# Minibinder mutations against a Variovorax HdeA/HdeB family protein

The target is an HdeA/HdeB family protein from unclassified Variovorax.

Target sequence: MTHPHLFAAAVLAITLLTTGAANAAIAPGDDVVVGIATDDDSCDRWVAARAANRDATRRVDEYLTVTWMQGYLSGANMTHAYADPKTAVALPSAVRISAWLDKACKDEPRTPMFFLADKLMKELQKRP

Starting binder sequence: MSKEEIEKMRSLFNMVAESGSPSMQAIAARALAIFEEYEKKGYLTKEEEEELFDLMDELMEEFN

Predicted complex (target, then binder):
Amino acid sequence: MTHPHLFAAAVLAITLLTTGAANAAIAPGDDVVVGIATDDDSCDRWVAARAANRDATRRVDEYLTVTWMQGYLSGANMTHAYADPKTAVALPSAVRISAWLDKACKDEPRTPMFFLADKLMKELQKRP
Amino acid sequence: MSKEEIEKMRSLFNMVAESGSPSMQAIAARALAIFEEYEKKGYLTKEEEEELFDLMDELMEEFN
Repeated sequence: MTHPHLFAAAVLAITLLTTGAANAAIAPGDDVVVGIATDDDSCDRWVAARAANRDATRRVDEYLTVTWMQGYLSGANMTHAYADPKTAVALPSAVRISAWLDKACKDEPRTPMFFLADKLMKELQKRP
Repeated sequence: MSKEEIEKMRSLFNMVAESGSPSMQAIAARALAIFEEYEKKGYLTKEEEEELFDLMDELMEEFN
């Protein structure tokens, strides 16, 4: 004799979790915040952080920007892996992210970090 | 380093000590020991400031 009630309960729980997560993403009255919650989350801030030798504030900004980028990439990686596990990518090191941002920001001072984070994720997903 | 710079760097290393990997936490512990002495004596020596920036370099490399 199979246990149809146990199977049905497990399926319902999985469905509710999926539905609940999707429905709870944005509630009425909530603001949607995208990017680093700072006054200036653009390439200007990154370039200034990278240029400042022995400025503790700028060195902390450098670290926080890279850490935020890693969080974004980790979240995007998890989201894509749920849909298709073969889309998961190895995340680049802090040094590689920093070098990539230096290049991406070179001629784009007003570009927001969230835009660059999405661009980097898409580039990582195009690996040979 | 200004007081504002010290507090910003200290806050970063506190965060790393709370939630970083074991190797990152070891780096943070070294930095926080310097900040504990700073609280007692009221200043950072030139050598201590250089070590703090070196620890920032080490922290960035631990993401490799």

All structures here are predicted, and every change in binding is a computational model's assessment of them, not a measurement.

## Mutant 1

The binder takes serine in place of Glu5, glycine in place of Lys8 and serine in place of Phe53. It scores below the starting design.

Originally, Glu5 touches target Ala56, Lys8 forms a salt bridge with target Asp61, and Phe53 lies against target Arg54, Asp55, Ala56 and Arg59. The mutant cannot be placed reliably, perhaps because shortening all three side chains removes too much contact at once. The starting design stays.

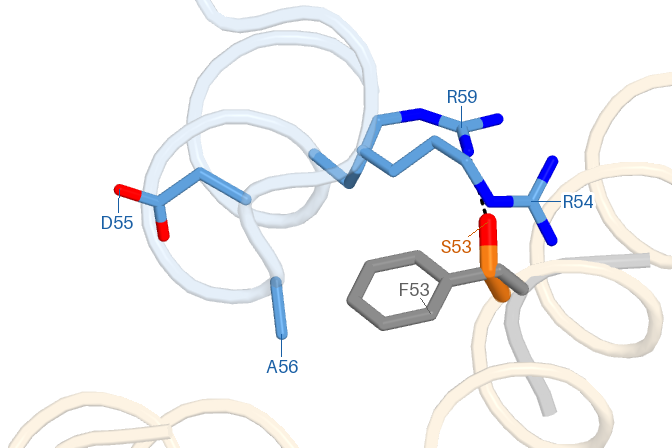
Serine in place of binder Phe53 near target Arg54, Asp55, Ala56 and Arg59, with the old side chain gray, the new one orange and target residues blue. In every panel, a dashed line is a polar contact in that particular model; the description keeps to bonds found in a majority of the models.

## Mutant 2

This mutant has glycine in place of Ala31, aspartate in place of Glu50 and alanine in place of Phe53. Predicted binding is weaker than for the starting design, which is kept.

Of the three original binder residues, only Phe53 makes substantial contact: Glu50 grazes target Arg54, and Ala31 has no steady partner. The mutant's position on the target is uncertain, so the loss cannot be traced to one mutation.

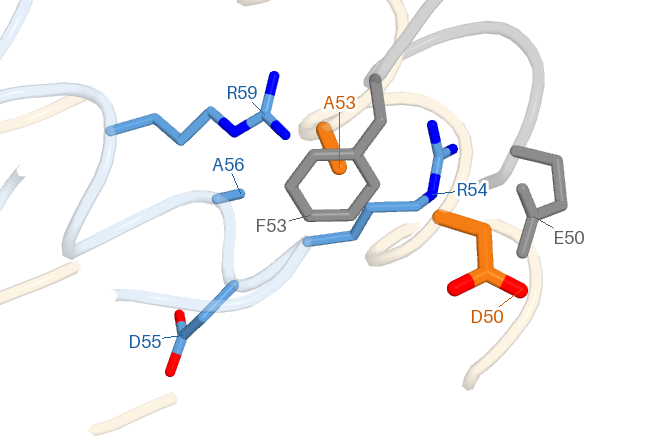
Alanine in place of binder Phe53 and aspartate in place of Glu50, near target Arg54, Asp55, Ala56 and Arg59.

## Mutant 3

Valine goes in place of Leu12, alanine in place of Glu50 and leucine in place of Phe63. The result is a large predicted gain.

Binder Val12 keeps the contacts with target Val60 and Tyr63, while Ala50 makes no steady contact. Binder Leu63 still lies against target Tyr63 and Val66, adds Thr67, and hydrogen-bonds through its backbone to Gln70 and the Ala94 backbone. Next to it, binder Asn64 gains hydrogen bonds to the backbone of target Ala94 and Val95. The smaller leucine may let the helix end settle closer, though its effect is not isolated. All three mutations carry forward.

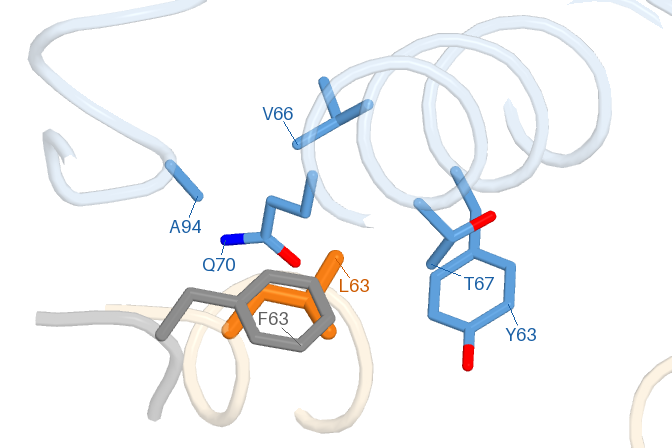
Leucine in place of binder Phe63, among target Tyr63, Val66, Thr67, Gln70 and Ala94.

## Mutant 4

With asparagine in place of Glu49, arginine in place of Glu51 and aspartate in place of Asn64, the binder ranks about level with the best design so far.

Binder positions 49 and 51 have no steady contact before or after. Asp64 gives up the hydrogen bonds to target Ala94 and Val95 and only brushes Ser93, which suggests those bonds are dispensable here. The mutations are not kept.

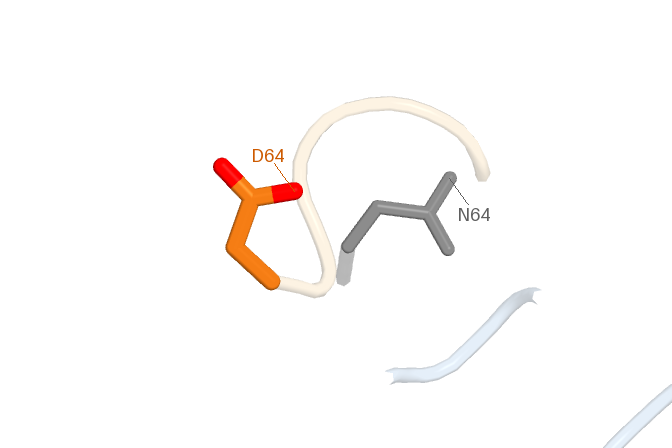
Aspartate in place of binder Asn64, with the old binder laid onto the new pose and no target residue near enough to draw.

## Mutant 5

The mutations are valine in place of Met9, lysine in place of Arg30 and aspartate in place of Asn64. This mutant comes out far behind in the prediction and is dropped.

Binder residue 9 moves its contact from target Ala56 to Val60, and residue 30 still has no steady partner. Asp64 keeps the hydrogen bond to target Ala94 but not to Val95. Binder Met56 loses target Tyr63, and binder Leu63 loses its backbone bond to Ala94. These modest shifts do not clearly explain so large a loss.

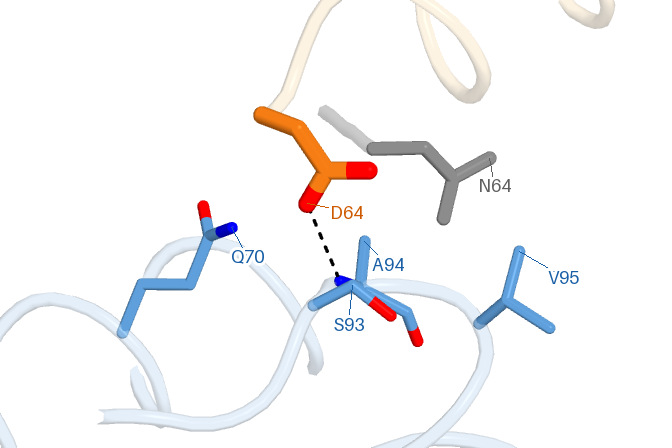
Aspartate in place of binder Asn64, near target Gln70, Ser93, Ala94 and Val95.

## Mutant 6

Tyrosine in place of Glu5, glutamate in place of Leu63 and leucine in place of Asn64 together give a large predicted loss.

No dependable bound structure emerges. Binder Leu63 had rested on target Tyr63, Val66 and Thr67, a largely nonpolar patch where burying a charge is probably costly. Leucine at 64 also lacks the side-chain amide that bonded to the target backbone. None of the mutations is kept.

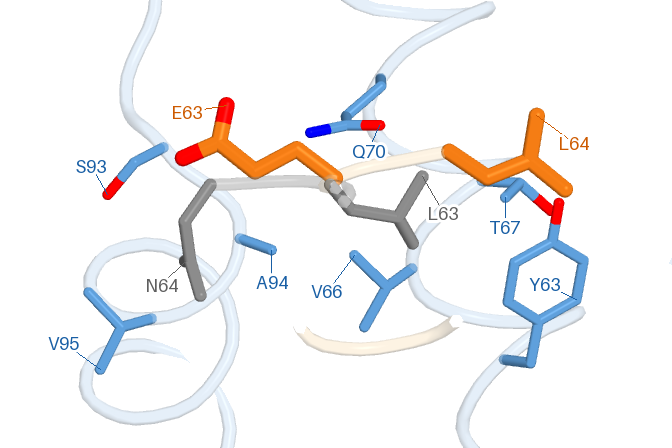
Glutamate in place of binder Leu63 and leucine in place of Asn64, laid onto the earlier pose near target Tyr63, Val66, Thr67, Ala94 and Val95.

## Mutant 7

Here the binder has valine in place of Glu5, histidine in place of Lys8 and phenylalanine in place of Met56. It ranks far lower than the best design so far and is set aside.

The model cannot settle on a placement. Histidine, shorter and mostly neutral, is unlikely to reproduce the lysine's salt bridge with target Asp61. A rigid ring may also fit poorly where flexible Met56 lay across target Arg59, Val60 and Tyr63.

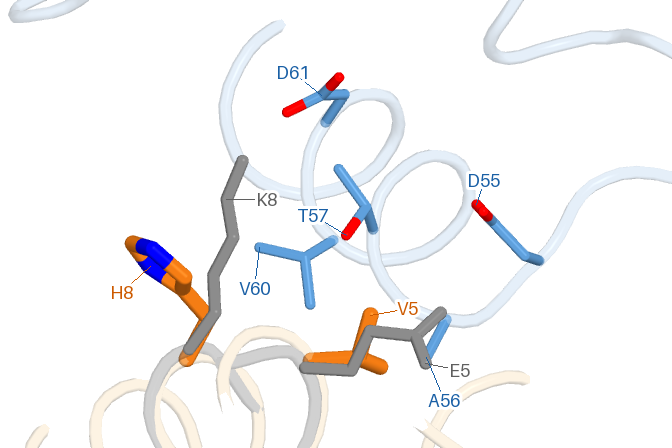
Histidine in place of binder Lys8 and valine in place of Glu5, laid onto the earlier pose near target Ala56, Thr57, Val60 and Asp61.

## Mutant 8

This mutant combines glycine in place of Ala31, alanine in place of Phe53 and aspartate in place of Asn64. It scores above the best design so far.

The binder shifts on the target. Its Ala53 still touches target Ala56 and Arg59, and its backbone now accepts a hydrogen bond from that arginine, which also gains a salt bridge with binder Asp54. Binder Asp64 retains the bonds to target Ala94 and Val95, and Gly31 makes no steady contact. Removing the ring may permit the shift, but Gly31 and Ala53 also appear in the losing mutant 2, so any benefit seems to depend on the surrounding sequence. All three mutations carry forward.

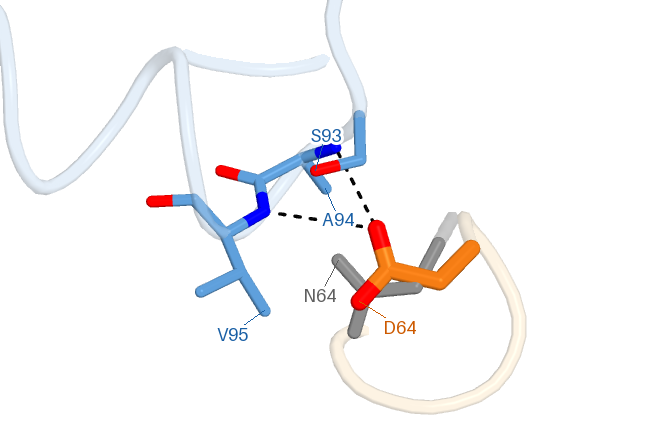
Aspartate in place of binder Asn64, beside target Ser93, Ala94 and Val95.

## Mutant 9

Arginine goes in place of Lys8, glutamate in place of Val16 and lysine in place of Ala53. Predicted binding is much weaker, and the mutant is discarded.

Binder Arg8 and Lys53 keep their predecessors' contacts, and Glu16 adds a hydrogen bond to target Tyr63. However, binder Asp54 loses its salt bridge with target Arg59. A positive lysine beside that arginine, or a charge against the tyrosine ring, may cost more than the new bond returns.

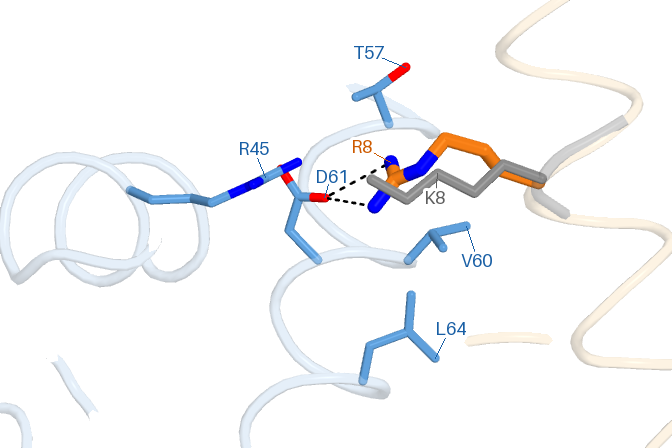
Arginine in place of binder Lys8, near target Arg45, Val60 and Asp61.

## Mutant 10

The binder receives leucine in place of Asp57 and threonine in place of both Leu59 and Leu63. It scores far below the best design so far, which stands.

Asp57 had paired with target Arg54 and Arg59, and both leucines had covered target Tyr63. The mutant has no reliable placement, plausibly because the charge pairing is gone and small, polar threonines cover the ring poorly.

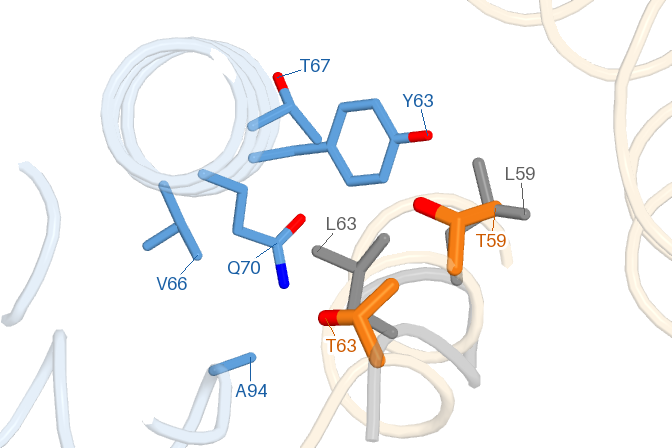
Threonine in place of binder Leu59 and Leu63, laid onto the earlier pose near target Tyr63, Val66, Thr67 and Ala94.

## Mutant 11

Alanine in place of Glu5, asparagine in place of Asp54 and glycine in place of Asp57 leave predicted binding essentially unchanged.

Binder Ala5 still touches target Thr57, without the former hydrogen bond. The salt bridges from binder positions 54 and 57 to the target's arginines disappear. Exposed charge pairs may contribute little here, or removing Asp57 may compensate by easing repulsion from target Glu62. The mutations are not adopted.

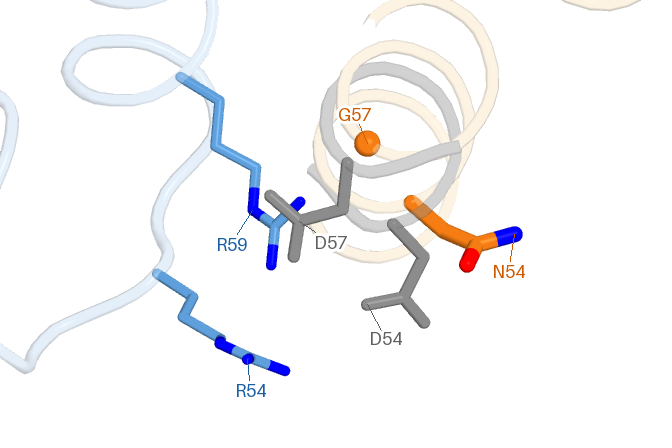
Glycine in place of binder Asp57 and asparagine in place of Asp54, near target Arg54 and Arg59.

## Mutant 12

This mutant carries glutamate in place of Ala53, isoleucine in place of Leu59 and glutamate in place of Asp64. The predicted loss is large, and none is kept.

Before mutation, Ala53 sits against target Ala56 and Arg59, Leu59 against target Tyr63, and Asp64 against target Ala94 and Val95. Extra length or different branching could disturb these fits, but with no trustworthy pose the cause remains open.

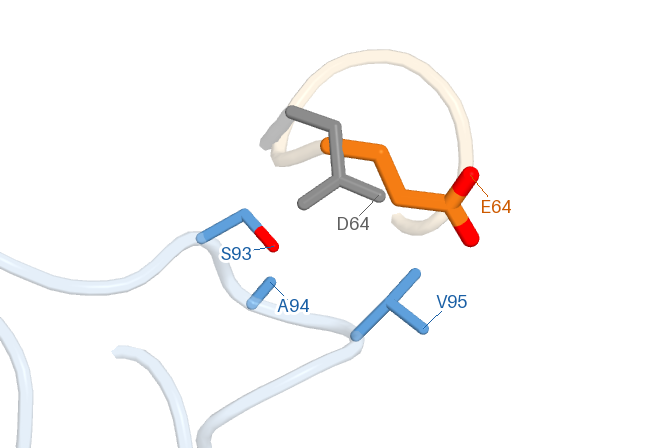
Glutamate in place of binder Asp64, near target Ser93, Ala94 and Val95.

## Mutant 13

With alanine in place of Val16 and glutamate in place of both Asp54 and Met60, the binder comes out far behind in the prediction.

Its bound position is unresolved. Binder Met60 had nestled against target Glu62, Tyr63 and Val66, so glutamate there would face both a like charge and nonpolar surface. That seems a likelier cause than trimming Val16, which only skimmed the tyrosine. The best design so far stays.

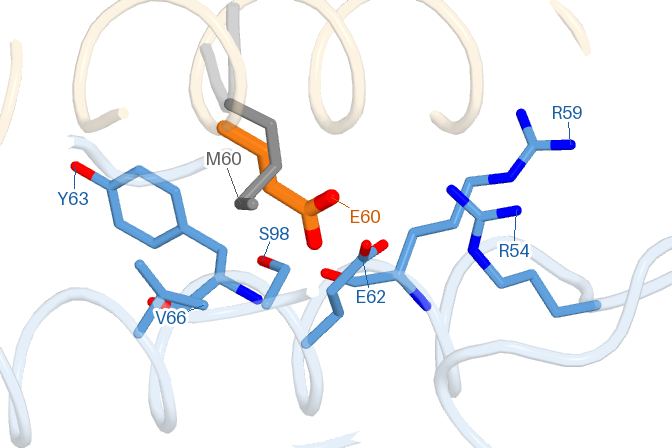
Glutamate in place of binder Met60, laid onto the earlier pose near target Glu62, Tyr63 and Val66.

## Mutant 14

The mutations are leucine in place of Lys8, phenylalanine in place of Val12 and tryptophan in place of Met60. The mutant ranks much lower and is not retained.

No convincing complex is predicted. Binder Val12 and Met60 both bordered target Tyr63, where two bulky rings may cause crowding, and leucine cannot supply the salt bridge to target Asp61.

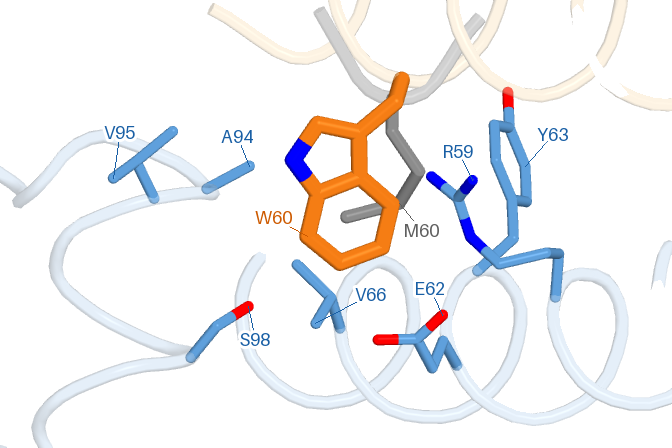
Tryptophan in place of binder Met60, near target Glu62, Tyr63, Val66 and Ala94.

## Mutant 15

Isoleucine goes in place of Met9, methionine in place of Ala53 and phenylalanine in place of Asp64. The mutant scores below the best design so far and is dropped.

Binder Ile9 keeps contact with target Ala56 and Val60. Target Arg59, however, loses its hydrogen bond to the binder backbone at 53 and its salt bridge with binder Asp54. Phe64 holds only a backbone bond to target Ala94. The larger side chains seem to add too little packing to offset what they displace.

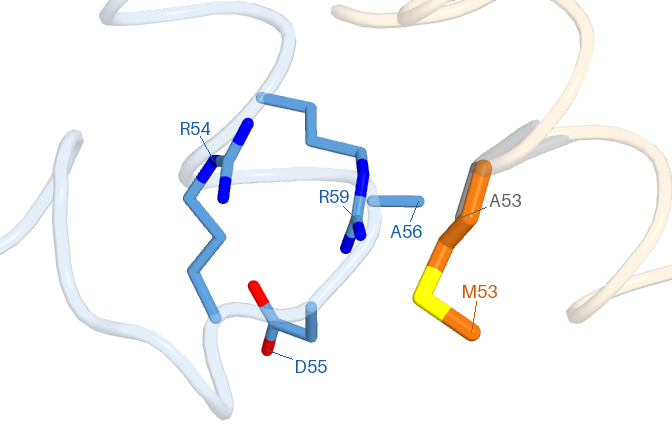
Methionine in place of binder Ala53, near target Arg54, Asp55, Ala56 and Arg59.

## Mutant 16

The binder takes aspartate in place of Ala50, proline in place of Ala53 and asparagine in place of Asp64. Predicted binding is weaker, so these are left behind.

Binder Asp50, Pro53 and Asp54 now engage target Arg54, and the latter two lose target Arg59. Asn64 preserves the hydrogen bonds to target Ala94 and Val95. The contacts show no obvious deficit, but proline lacks a backbone amide hydrogen and may strain the binder's third helix.

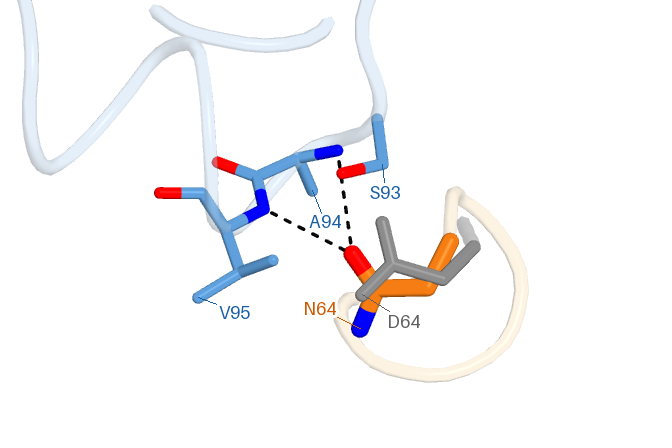
Asparagine in place of binder Asp64, beside target Ser93, Ala94 and Val95.

## Mutant 17

This mutant has valine in place of Met9, valine in place of Leu44 and asparagine in place of Glu49. It comes out ahead in the prediction.

Binder Val9 keeps contact with target Ala56 and Val60, and Val44 has no steady partner. Asn49 hydrogen-bonds to the backbone of target Ala56, which the glutamate hardly reached. Binder Val12 regains target Val60, while Ala50 and Ala53 settle against target Arg54, with Ala53 leaving Ala56 and Arg59. Val9 and Asn49 also occur in mutants 5 and 4, respectively, without a gain, so context appears to matter. All three mutations carry forward.

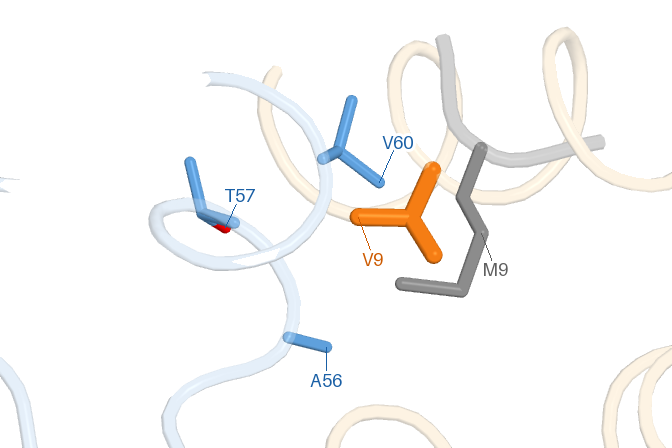
Valine in place of binder Met9, near target Ala56, Thr57 and Val60.

## Mutant 18

Phenylalanine in place of Leu52, tyrosine in place of Leu63 and serine in place of Asp64 bring a large predicted loss and are not kept.

The mutant cannot be positioned with confidence. Binder Leu63 had fitted against target Tyr63, Thr67 and Ala94, with Asp64 beside target Ser93 and Ala94. Tyrosine may be too bulky at 63, consistent with the gain in mutant 3, though the other mutations could contribute.

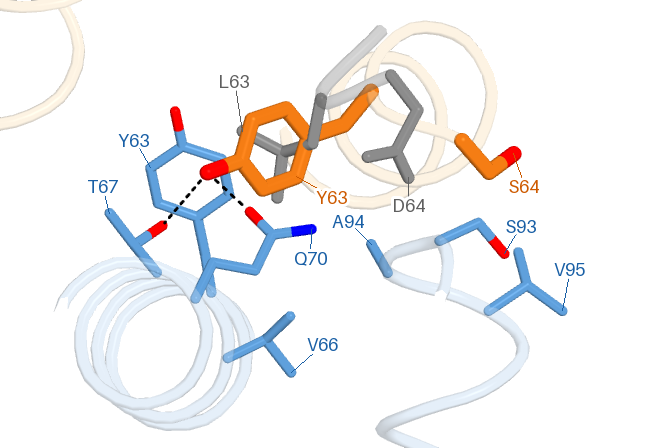
Tyrosine in place of binder Leu63 and serine in place of Asp64, near target Tyr63, Thr67, Ser93 and Ala94.

## The final design

Mutant 17, which includes the mutations of mutants 3 and 8, is the best overall. It ranks far higher than the starting design, and its interface is predicted with confidence.

Final binder sequence: MSKEEIEKVRSVFNMVAESGSPSMQAIAARGLAIFEEYEKKGYVTKEENAELADLMDELMEELD

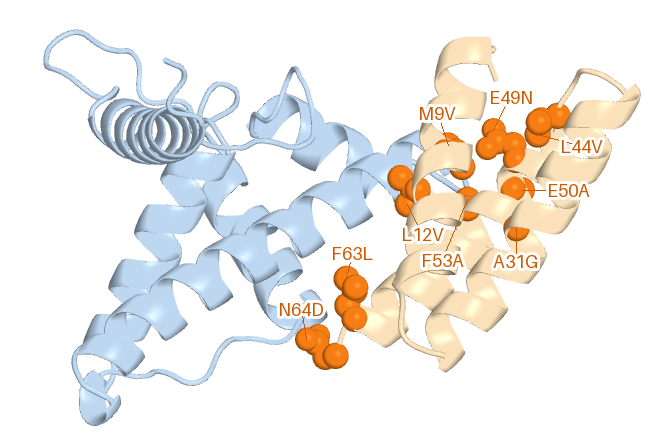
The final complex, with the target pale blue, the binder pale orange and side chains that differ from the start as orange spheres.

## What this target wants from a binder

The predictions favor a nonpolar cradle around target Tyr63, formed by binder Val12, Val16, Met24, Met56, Leu59, Met60 and Leu63. Because mutations always come in groups, preferences at single positions are inferences. Moderate size appears best: valine at 12, methionine at 56 and 60, and leucine at 59 and 63. Every mutant that introduces a charge, a threonine or an aromatic ring into this cluster scores far lower.

Around that core, the predictions favor lysine at binder position 8, paired with target Asp61, and a nonpolar residue at 9 against target Ala56 and Val60. Alanine suits binder position 53 once the mutations of mutant 3 are present, whereas long side chains and proline are best avoided there. Asparagine at 49 can reach the backbone of target Ala56, and aspartate or asparagine at 64 can meet the backbone near target Ala94. Salt bridges to target Arg54 and Arg59 look optional, so the predictions favor securing the nonpolar fit first.